Recognition of 2'-5' RNA ligase by a minibinder

The target was 2'-5' RNA ligase: MLLHAAFFPPREAVEQLVDLVRSVPGRPEEFAPVSVDDMHVHVTSFGNLARADAARLVAQLTEAAKEWAPPPRLQMAGCLALTAPGDLSVATPLVGDVDRLVSIARSIPDVVQALGLHVDRRRFRPQLPVGHVTPDTSLPYLERLVAALEGYIGPRWVLPDLVLLKPSWAYDGADSSADIHELIPIPAEPQPEIQPETQPETQTRTEAP

The starting binder had 75 residues: NKKKKKKKRMKRFIGLFNYQLQERLKKDPEMGKEFKKMSFEEILEIVKENFPNYKLFKKYGFTEEQLKKIFEKVK

Here is the predicted structure of the unmutated complex.
């Protein structure tokens, strides 16, 4: 099965961005927006995995997620548009606990490597794509879109999990929701099972860093 | 910062222009063959007439050397 890892911002924040992009004056052919159901932050590709390897990957990522606590607090804000040669994308960067988000994303290839699986070492980009330019995009439209997004400050949210998915672009490029294979929860606290009222001594996994 | 914003705008404009040029050449392969036979000055005249964003190119201070570099990838 083809599997990818991604972060999904909450629906409310994504819908706010979609509404902003739609509000920018222009013809429909001037921009190719990402469907609201497909808006996510790409983390890495695992390639085509056997079912047993996918199960081992889920188990190891679940264990690794204990080190990711507490969940990063994030916000979409600003604009990144056509920032590199060949880049057609318009995106909004993630801000807030972004260094911790990057640390989580960088740890995932190490888990894959430890399992002897194919490793994707491409750079993690902490940004949410909102769409891409087209052959019909006018410069005045692109400048209006960029100006609107440069002023954007989205709601604050907490990253709840890593999502393993089958990518929608992998089969026909049509508008399809990503097929969710598994959710890897990020635990709320690094300290395990501390009971506030009855524990005579606290027992933690003190061997954890 | 005005310098940083101006540089980002120029990068976007170059990126958009190069993308739209490449897409036009895919749809009109004969134009690509003609460009290989033409001087830079001849190509520039065609671009002035066929790319509405060219006027903004000069307004944002792009040089002919930057345009020549873009067109070298076509030839």
């Amino acid at each position: 099965m083809l599997l990818h890892a991604a972060f999904f911002p909450p629906r409310e924040a994504v819908e706010q961005l979609v509404d902003l992009v739609r509000s920018v004056p222009g013809r429909p052919e001037e921009f190719a927006p990402v469907s609201v159901d497909d808006m996510h932050v790409h983390v890495t590709s695992f390639g085509n995995l056997a079912r047993a390897d996918a199960a081992r990957l889920v188990a190891q990522l679940t264990e690794a997620a204990k080190e990711w606590a507490p969940p990063p607090r994030l916000q979409m804000a600003g604009c990144l548009a056509l920032t590199a040669p060949g880049d057609l994308s318009v995106a909004t960067p993630l801000v807030g606990d972004v260094d911790r988000l990057v640390s989580i994303a960088r740890s995932i290839p190490d888990v894959v490597q430890a399992l002897g699986l194919h490793v994707d070492r491409r750079r993690f980009r902490p940004q949410l794509p909102v769409g891409h330019v087209t052959p019909d995009t006018s410069l005045p439209y692109l400048e209006r879109l960029v100006a609107a997004l440069e002023g954007y400050i989205g709601p604050r949210w907490v990253l709840p999990d890593l999502v393993l998915l089958k990518p929608s672009w992998a089969y026909d490029g049509a508008d399809s929701s990503a097929d969710i294979h598994e959710l890897i929860p990020i635990p709320a606290e690094p300290q395990p099972e501390i009971q506030p009222e009855t524990q005579p001594e606290t027992q933690t996994r003190t061997e954890a860093p | 910062n005005k310098k940083k914003k101006k540089k980002k705008r120029m990068k976007r404009f170059i990126g958009l222009f190069n993308y739209q040029l490449q897409e036009r050449l895919k749809k009109d392969p004969e134009m690509g063959k003609e460009f290989k036979k033409m001087s830079f000055e001849e190509i520039l005249e065609i671009v002035k007439e066929n790319f509405p964003n060219y006027k903004l190119f000069k307004k944002y201070g792009f040089t002919e050397e930057q345009l020549k570099k873009i067109f070298e990838k076509v030839k």

The site comprised target loops around Leu82 and Pro135 and a helix bearing Leu139 and Glu143, faced mainly by the binder's first helix. Below, residues numbered above 75 are the target's, and the rest are the binder's. All structures and outcomes were predicted by computation, and none was tested experimentally. Each step modified the reference, the best design so far.

With arginine 9 to tyrosine, lysine 11 to phenylalanine and tyrosine 19 to tryptophan, the first variant ranked far below the reference in predicted binding. Arg9 had paired with Glu143, Lys11 had hydrogen-bonded to Thr83, and Tyr19 had lain between Leu88 and Pro135. No reliable arrangement emerged to separate the effects.

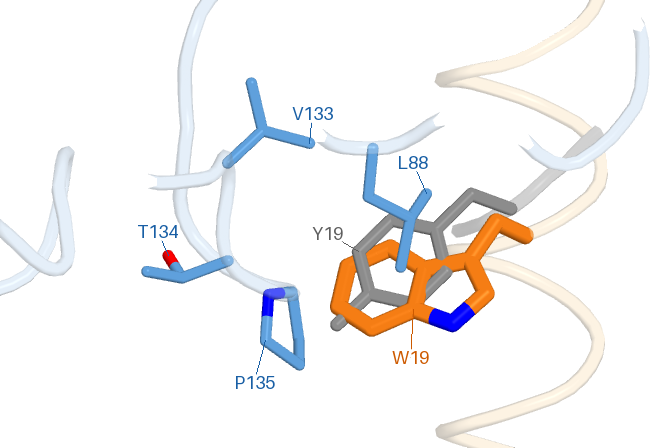
Tyrosine 19 (gray) to tryptophan (orange), with target Leu88, Val133 and Pro135 (blue). These views use one predicted model apiece and draw its polar contacts as dashes; the discussion ignores those that don't recur across predictions.

With leucine 16 to valine, glutamine 20 to aspartate and tyrosine 60 to tryptophan, modelled association deteriorated sharply, leaving the binder's position uncertain. Valine may have fallen short of Leu16's partners, Val133 and Leu139, while aspartate could not donate hydrogen bonds to the target backbone as glutamine could.

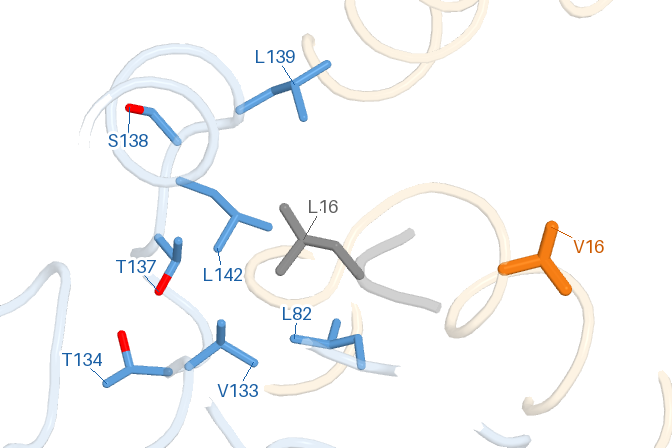
Leucine 16 to valine, with target Val133, Thr137 and Leu139.

Given phenylalanine 13 to methionine, glutamine 20 to asparagine and arginine 24 to isoleucine, the model expected diminished binding. Met13 still met Leu139, and position 24 stayed off the target. The shorter Asn20 lost the backbone hydrogen bonds to Thr134, Pro135 and Thr137, suggesting that reach mattered.

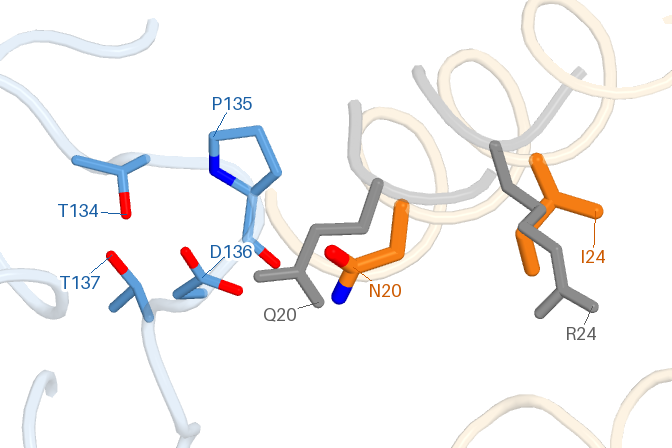
Glutamine 20 to asparagine and arginine 24 to isoleucine, with target Thr134 through Thr137.

Lysine 11 to leucine, tyrosine 19 to aspartate and glutamine 20 to lysine were expected to weaken binding greatly. The original residues had gripped both target loops, and the variant found no dependable placement. Putting a carboxylate beside nonpolar Leu88 and Val133 was plausibly costly.

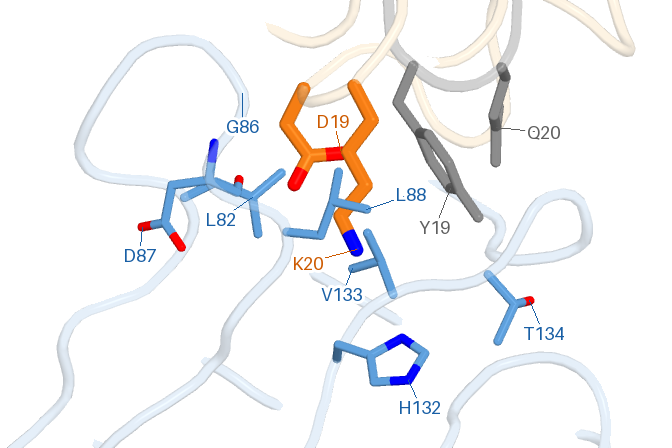
Tyrosine 19 to aspartate and glutamine 20 to lysine, with target Leu88, Val133 and Thr134.

Once phenylalanine 13 to methionine, glycine 15 to asparagine and leucine 56 to aspartate were introduced, predicted binding increased greatly, and this variant became the reference. Where glycine had grazed Leu82, Asn15 hydrogen-bonded to the backbone of Leu82 and Ala84. Met13 retained Leu139, while Asp56 released it but kept Pro140. Leu16 gained Leu82, and Tyr60 reached Pro140 and Glu143. The new amide probably helped anchor the target loop, although no variant isolated it.

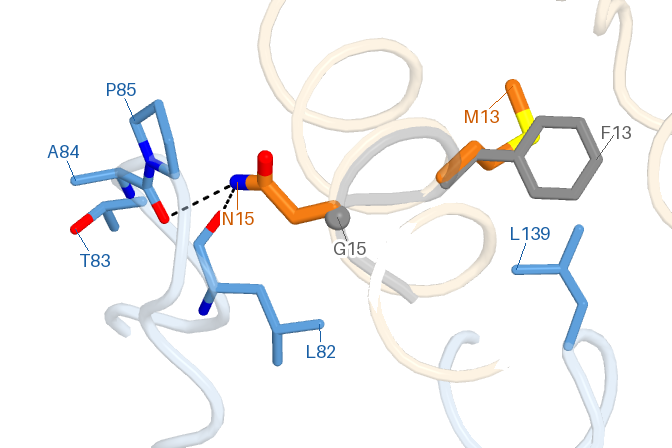
Glycine 15 to asparagine and phenylalanine 13 to methionine, with target Leu82, Ala84 and Leu139.

With lysine 11 to glutamine, leucine 16 to lysine and phenylalanine 57 to glutamine, the design ranked far below the reference in predicted binding. Leu16 and Phe57 had both covered Leu139, which polar side chains would suit poorly, but the new contacts could not be established.

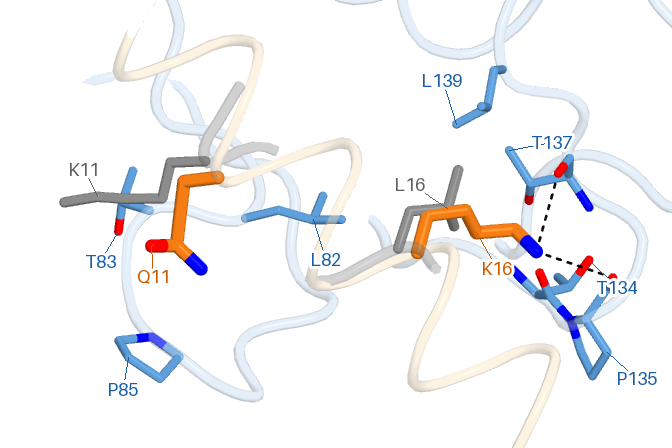
Leucine 16 to lysine and lysine 11 to glutamine, with target Leu82, Thr83 and Leu139.

With lysine 11 to glutamine, arginine 12 to glutamine and leucine 16 to asparagine, computed association worsened severely. Gln11 shifted from Thr83 to Ala84 and Pro85. Gln12 and Asn16 formed backbone hydrogen bonds to Ala81 and Thr137, respectively, apparently poor compensation for Arg12's salt bridge with Glu143 and Leu16's nonpolar contacts.

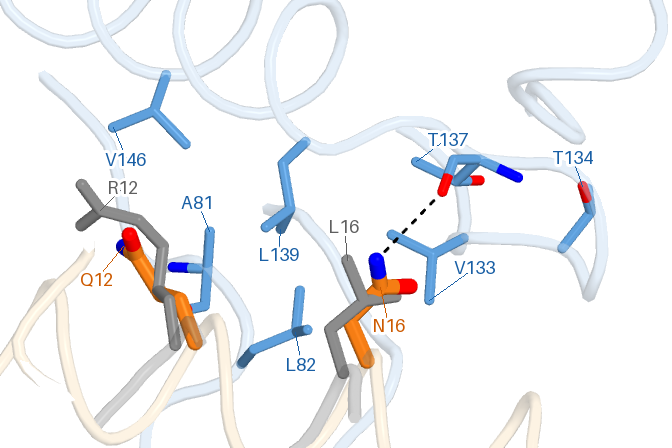
Leucine 16 to asparagine and arginine 12 to glutamine, with target Ala81, Leu82 and Thr137.

Given arginine 9 to lysine, leucine 16 to glutamate and tyrosine 60 to phenylalanine, the model expected much poorer binding and gave no trustworthy complex. The replacements at 9 and 60 were conservative, so suspicion fell on the charge introduced among Leu82, Val133 and Leu139.

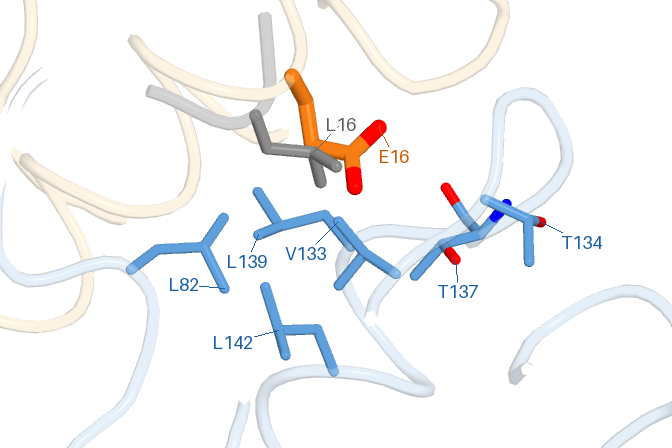
Leucine 16 to glutamate, with target Leu82, Val133 and Leu139.

Arginine 9 to methionine, glutamate 23 to aspartate and aspartate 56 to leucine were expected to weaken binding. Met9 added Leu142 and Val146, Asp23 kept Pro135, and Leu56 recovered Leu139. However, Glu143 lost its salt bridges to positions 9 and 12 as Arg12 turned to Glu150, perhaps outweighing the added packing.

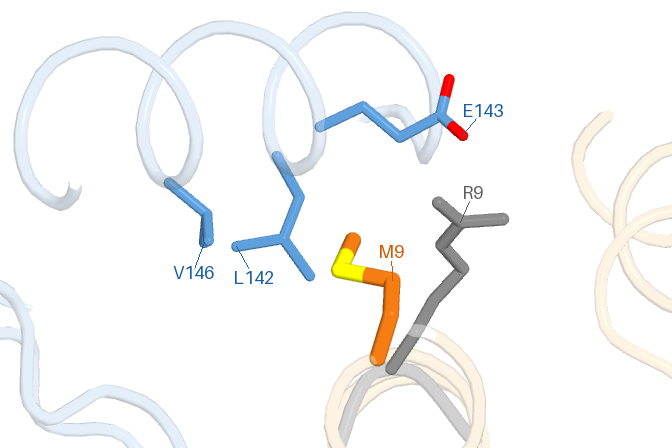
Arginine 9 to methionine, with target Leu142, Glu143 and Val146.

Once asparagine 15 to valine, leucine 16 to aspartate and glutamine 20 to tyrosine were introduced, predicted binding fell steeply, with no clear docking geometry. This step removed the amides that had bonded to both target loops and put charge into the nonpolar centre; either could have contributed.

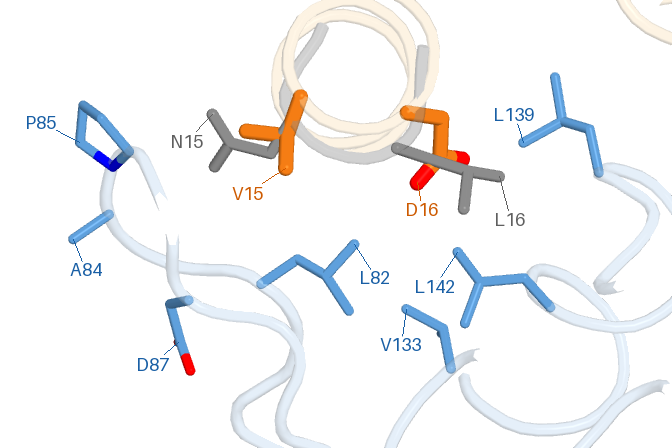
Leucine 16 to aspartate and asparagine 15 to valine, with target Leu82, Ala84 and Leu139.

With lysine 11 to proline, tyrosine 19 to proline and glutamate 23 to aspartate, predicted binding ranked far below that of the reference, and the interface was unresolved. Proline lacks a backbone amide hydrogen and probably disrupted the helix that had spanned Thr83 and Pro135.

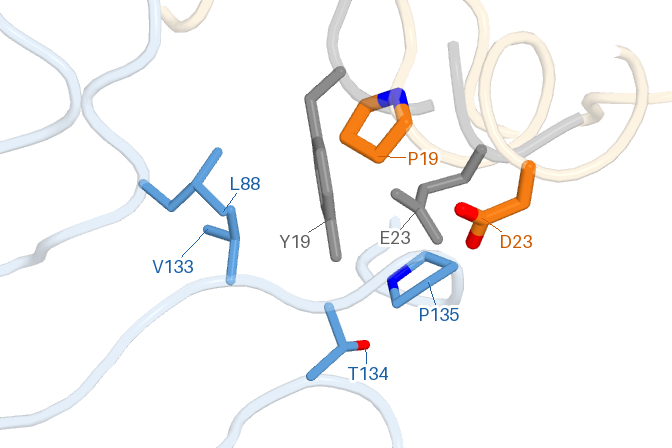
Tyrosine 19 to proline and glutamate 23 to aspartate, with target Leu88 and Pro135.

With methionine 13 to arginine, tyrosine 19 to isoleucine and aspartate 56 to glutamate, modelled association deteriorated. Arg13 kept Leu139 and paired with Glu143, but Glu56 left Pro140. Ile19 exchanged Val133, Thr134 and Pro135 for Leu82 and Gly86, suggesting that tyrosine's ring bridged the loops better.

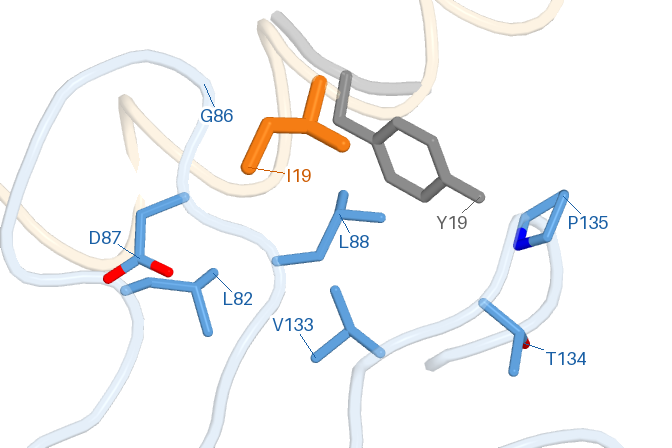
Tyrosine 19 to isoleucine, with target Leu82, Leu88 and Pro135.

Given asparagine 15 to tryptophan, glutamate 23 to tyrosine and aspartate 56 to phenylalanine, the model expected reduced binding. Trp15 lay along Leu82 through Pro85 without asparagine's hydrogen bonds. Tyr23 kept Pro135 and Phe56 added Leu139, while Tyr60 lost Pro140 and Glu143. Aromatic bulk apparently did not repay these losses.

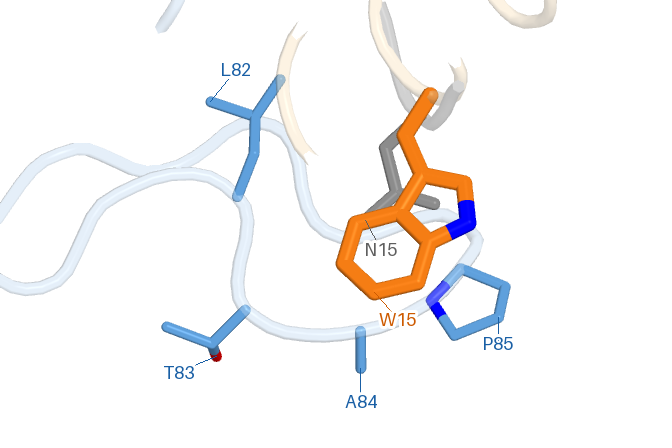
Asparagine 15 to tryptophan, with target Leu82 through Pro85.

Lysine 11 to alanine, arginine 12 to leucine and methionine 13 to proline were expected to weaken binding severely. Ala11 lost Thr83, and Leu12 kept only Leu82, giving up the Glu143 salt bridge. Pro13 merely brushed Leu139 and may have distorted the binder's helix.

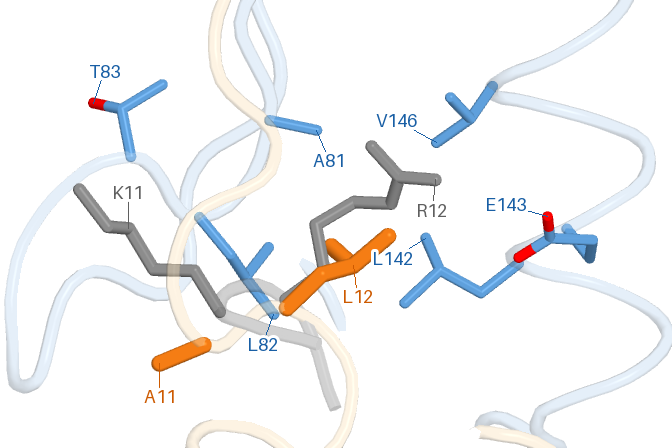
Arginine 12 to leucine and lysine 11 to alanine, with target Leu82, Thr83 and Glu143.

Once methionine 13 to leucine, asparagine 15 to alanine and leucine 16 to phenylalanine were introduced, predicted binding decreased greatly. Leu13 scarcely reached Leu139, and Ala15 released Leu82 and Ala84. Phe16 kept leucine's partners and added Leu142, but Gln20 lost its Thr134 hydrogen bond, possibly because the ring displaced the helix.

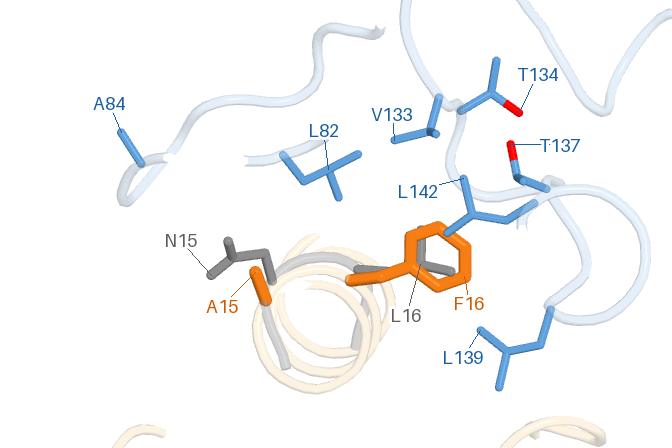
Leucine 16 to phenylalanine and asparagine 15 to alanine, with target Leu82, Ala84 and Leu142.

With leucine 16 to glycine, glutamate 23 to tyrosine and aspartate 56 to histidine, the design ranked far below the reference in predicted binding and could not be placed reliably. Glycine presumably left a gap among Leu82, Val133 and Leu139 and loosened the binder's helix.

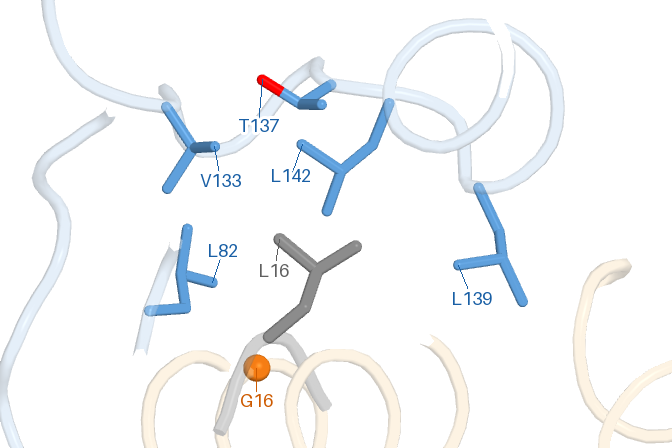
Leucine 16 to glycine, with target Leu82, Val133 and Leu139.

With serine 39 to asparagine, glutamate 49 to lysine and phenylalanine 57 to tyrosine, modelled association improved, and this variant became the reference. Direct contacts did not explain it: Phe57 had touched Leu139, whereas none of the new residues steadily met the target. The effect may have been indirect, since Asn53 gained backbone hydrogen bonds to Thr137 and Leu139.

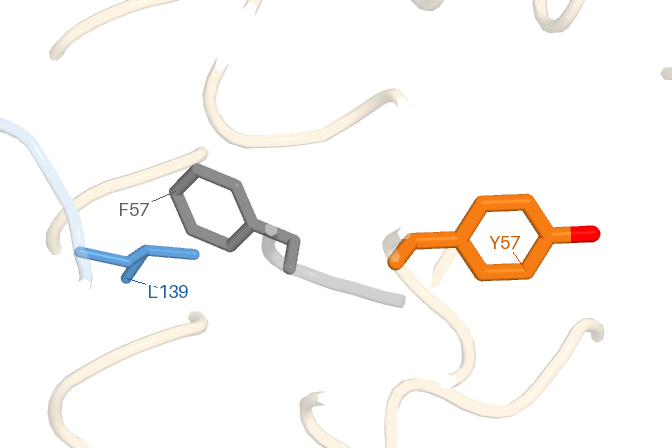
Phenylalanine 57 to tyrosine, with target Leu139.

Given lysine 11 to arginine, asparagine 15 to histidine and tyrosine 60 to methionine, the model expected diminished binding. His15 preserved asparagine's hydrogen bonds, so the cost perhaps lay elsewhere: Arg11 touched Thr83 without the hydrogen bond that Lys11 made in the reference, and Met60 kept Leu139 but lost Pro140.

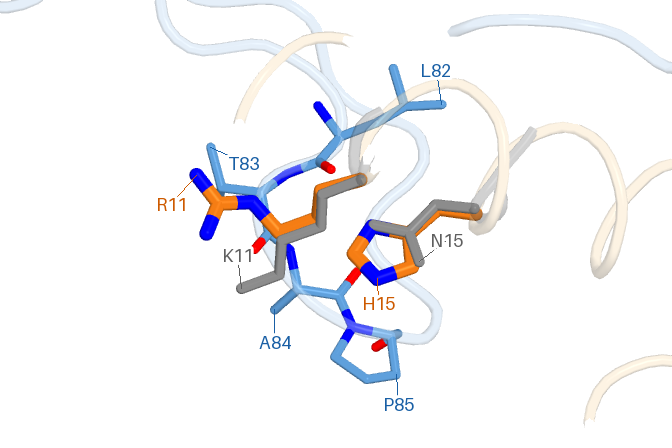
Asparagine 15 to histidine and lysine 11 to arginine, with target Leu82 through Pro85.

The best design, predicted to bind far better than the start, carried Met13, Asn15, Asn39, Lys49, Asp56 and Tyr57: NKKKKKKKRMKRMINLFNYQLQERLKKDPEMGKEFKKMNFEEILEIVKKNFPNYKDYKKYGFTEEQLKKIFEKVK

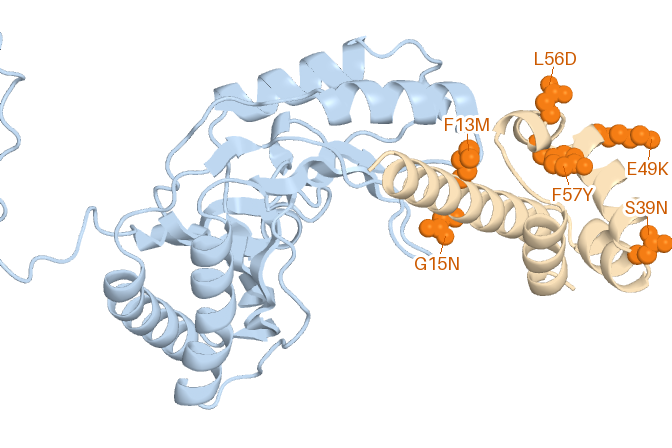
The final complex, with the target pale blue, the binder pale orange and the replaced side chains as orange spheres.

Because replacements came in groups, preferences at single positions remained inferences. The predictions favored a binder helix with leucine at 16, against target Leu82, Val133 and Leu139, and tyrosine at 19, between the loops. Around this core they favored hydrogen bonds to the target backbone from Asn15, Gln20 and the loop residue Asn53. Arginines at 9 and 12 suited the surface around Glu143, while Met13 and Tyr60 supplied nonpolar cover for Leu139. The predictions disfavored designs with charge, polarity or a different size at 16, a shorter side chain at 20, lost hydrogen bonding at 15, or proline in the first helix.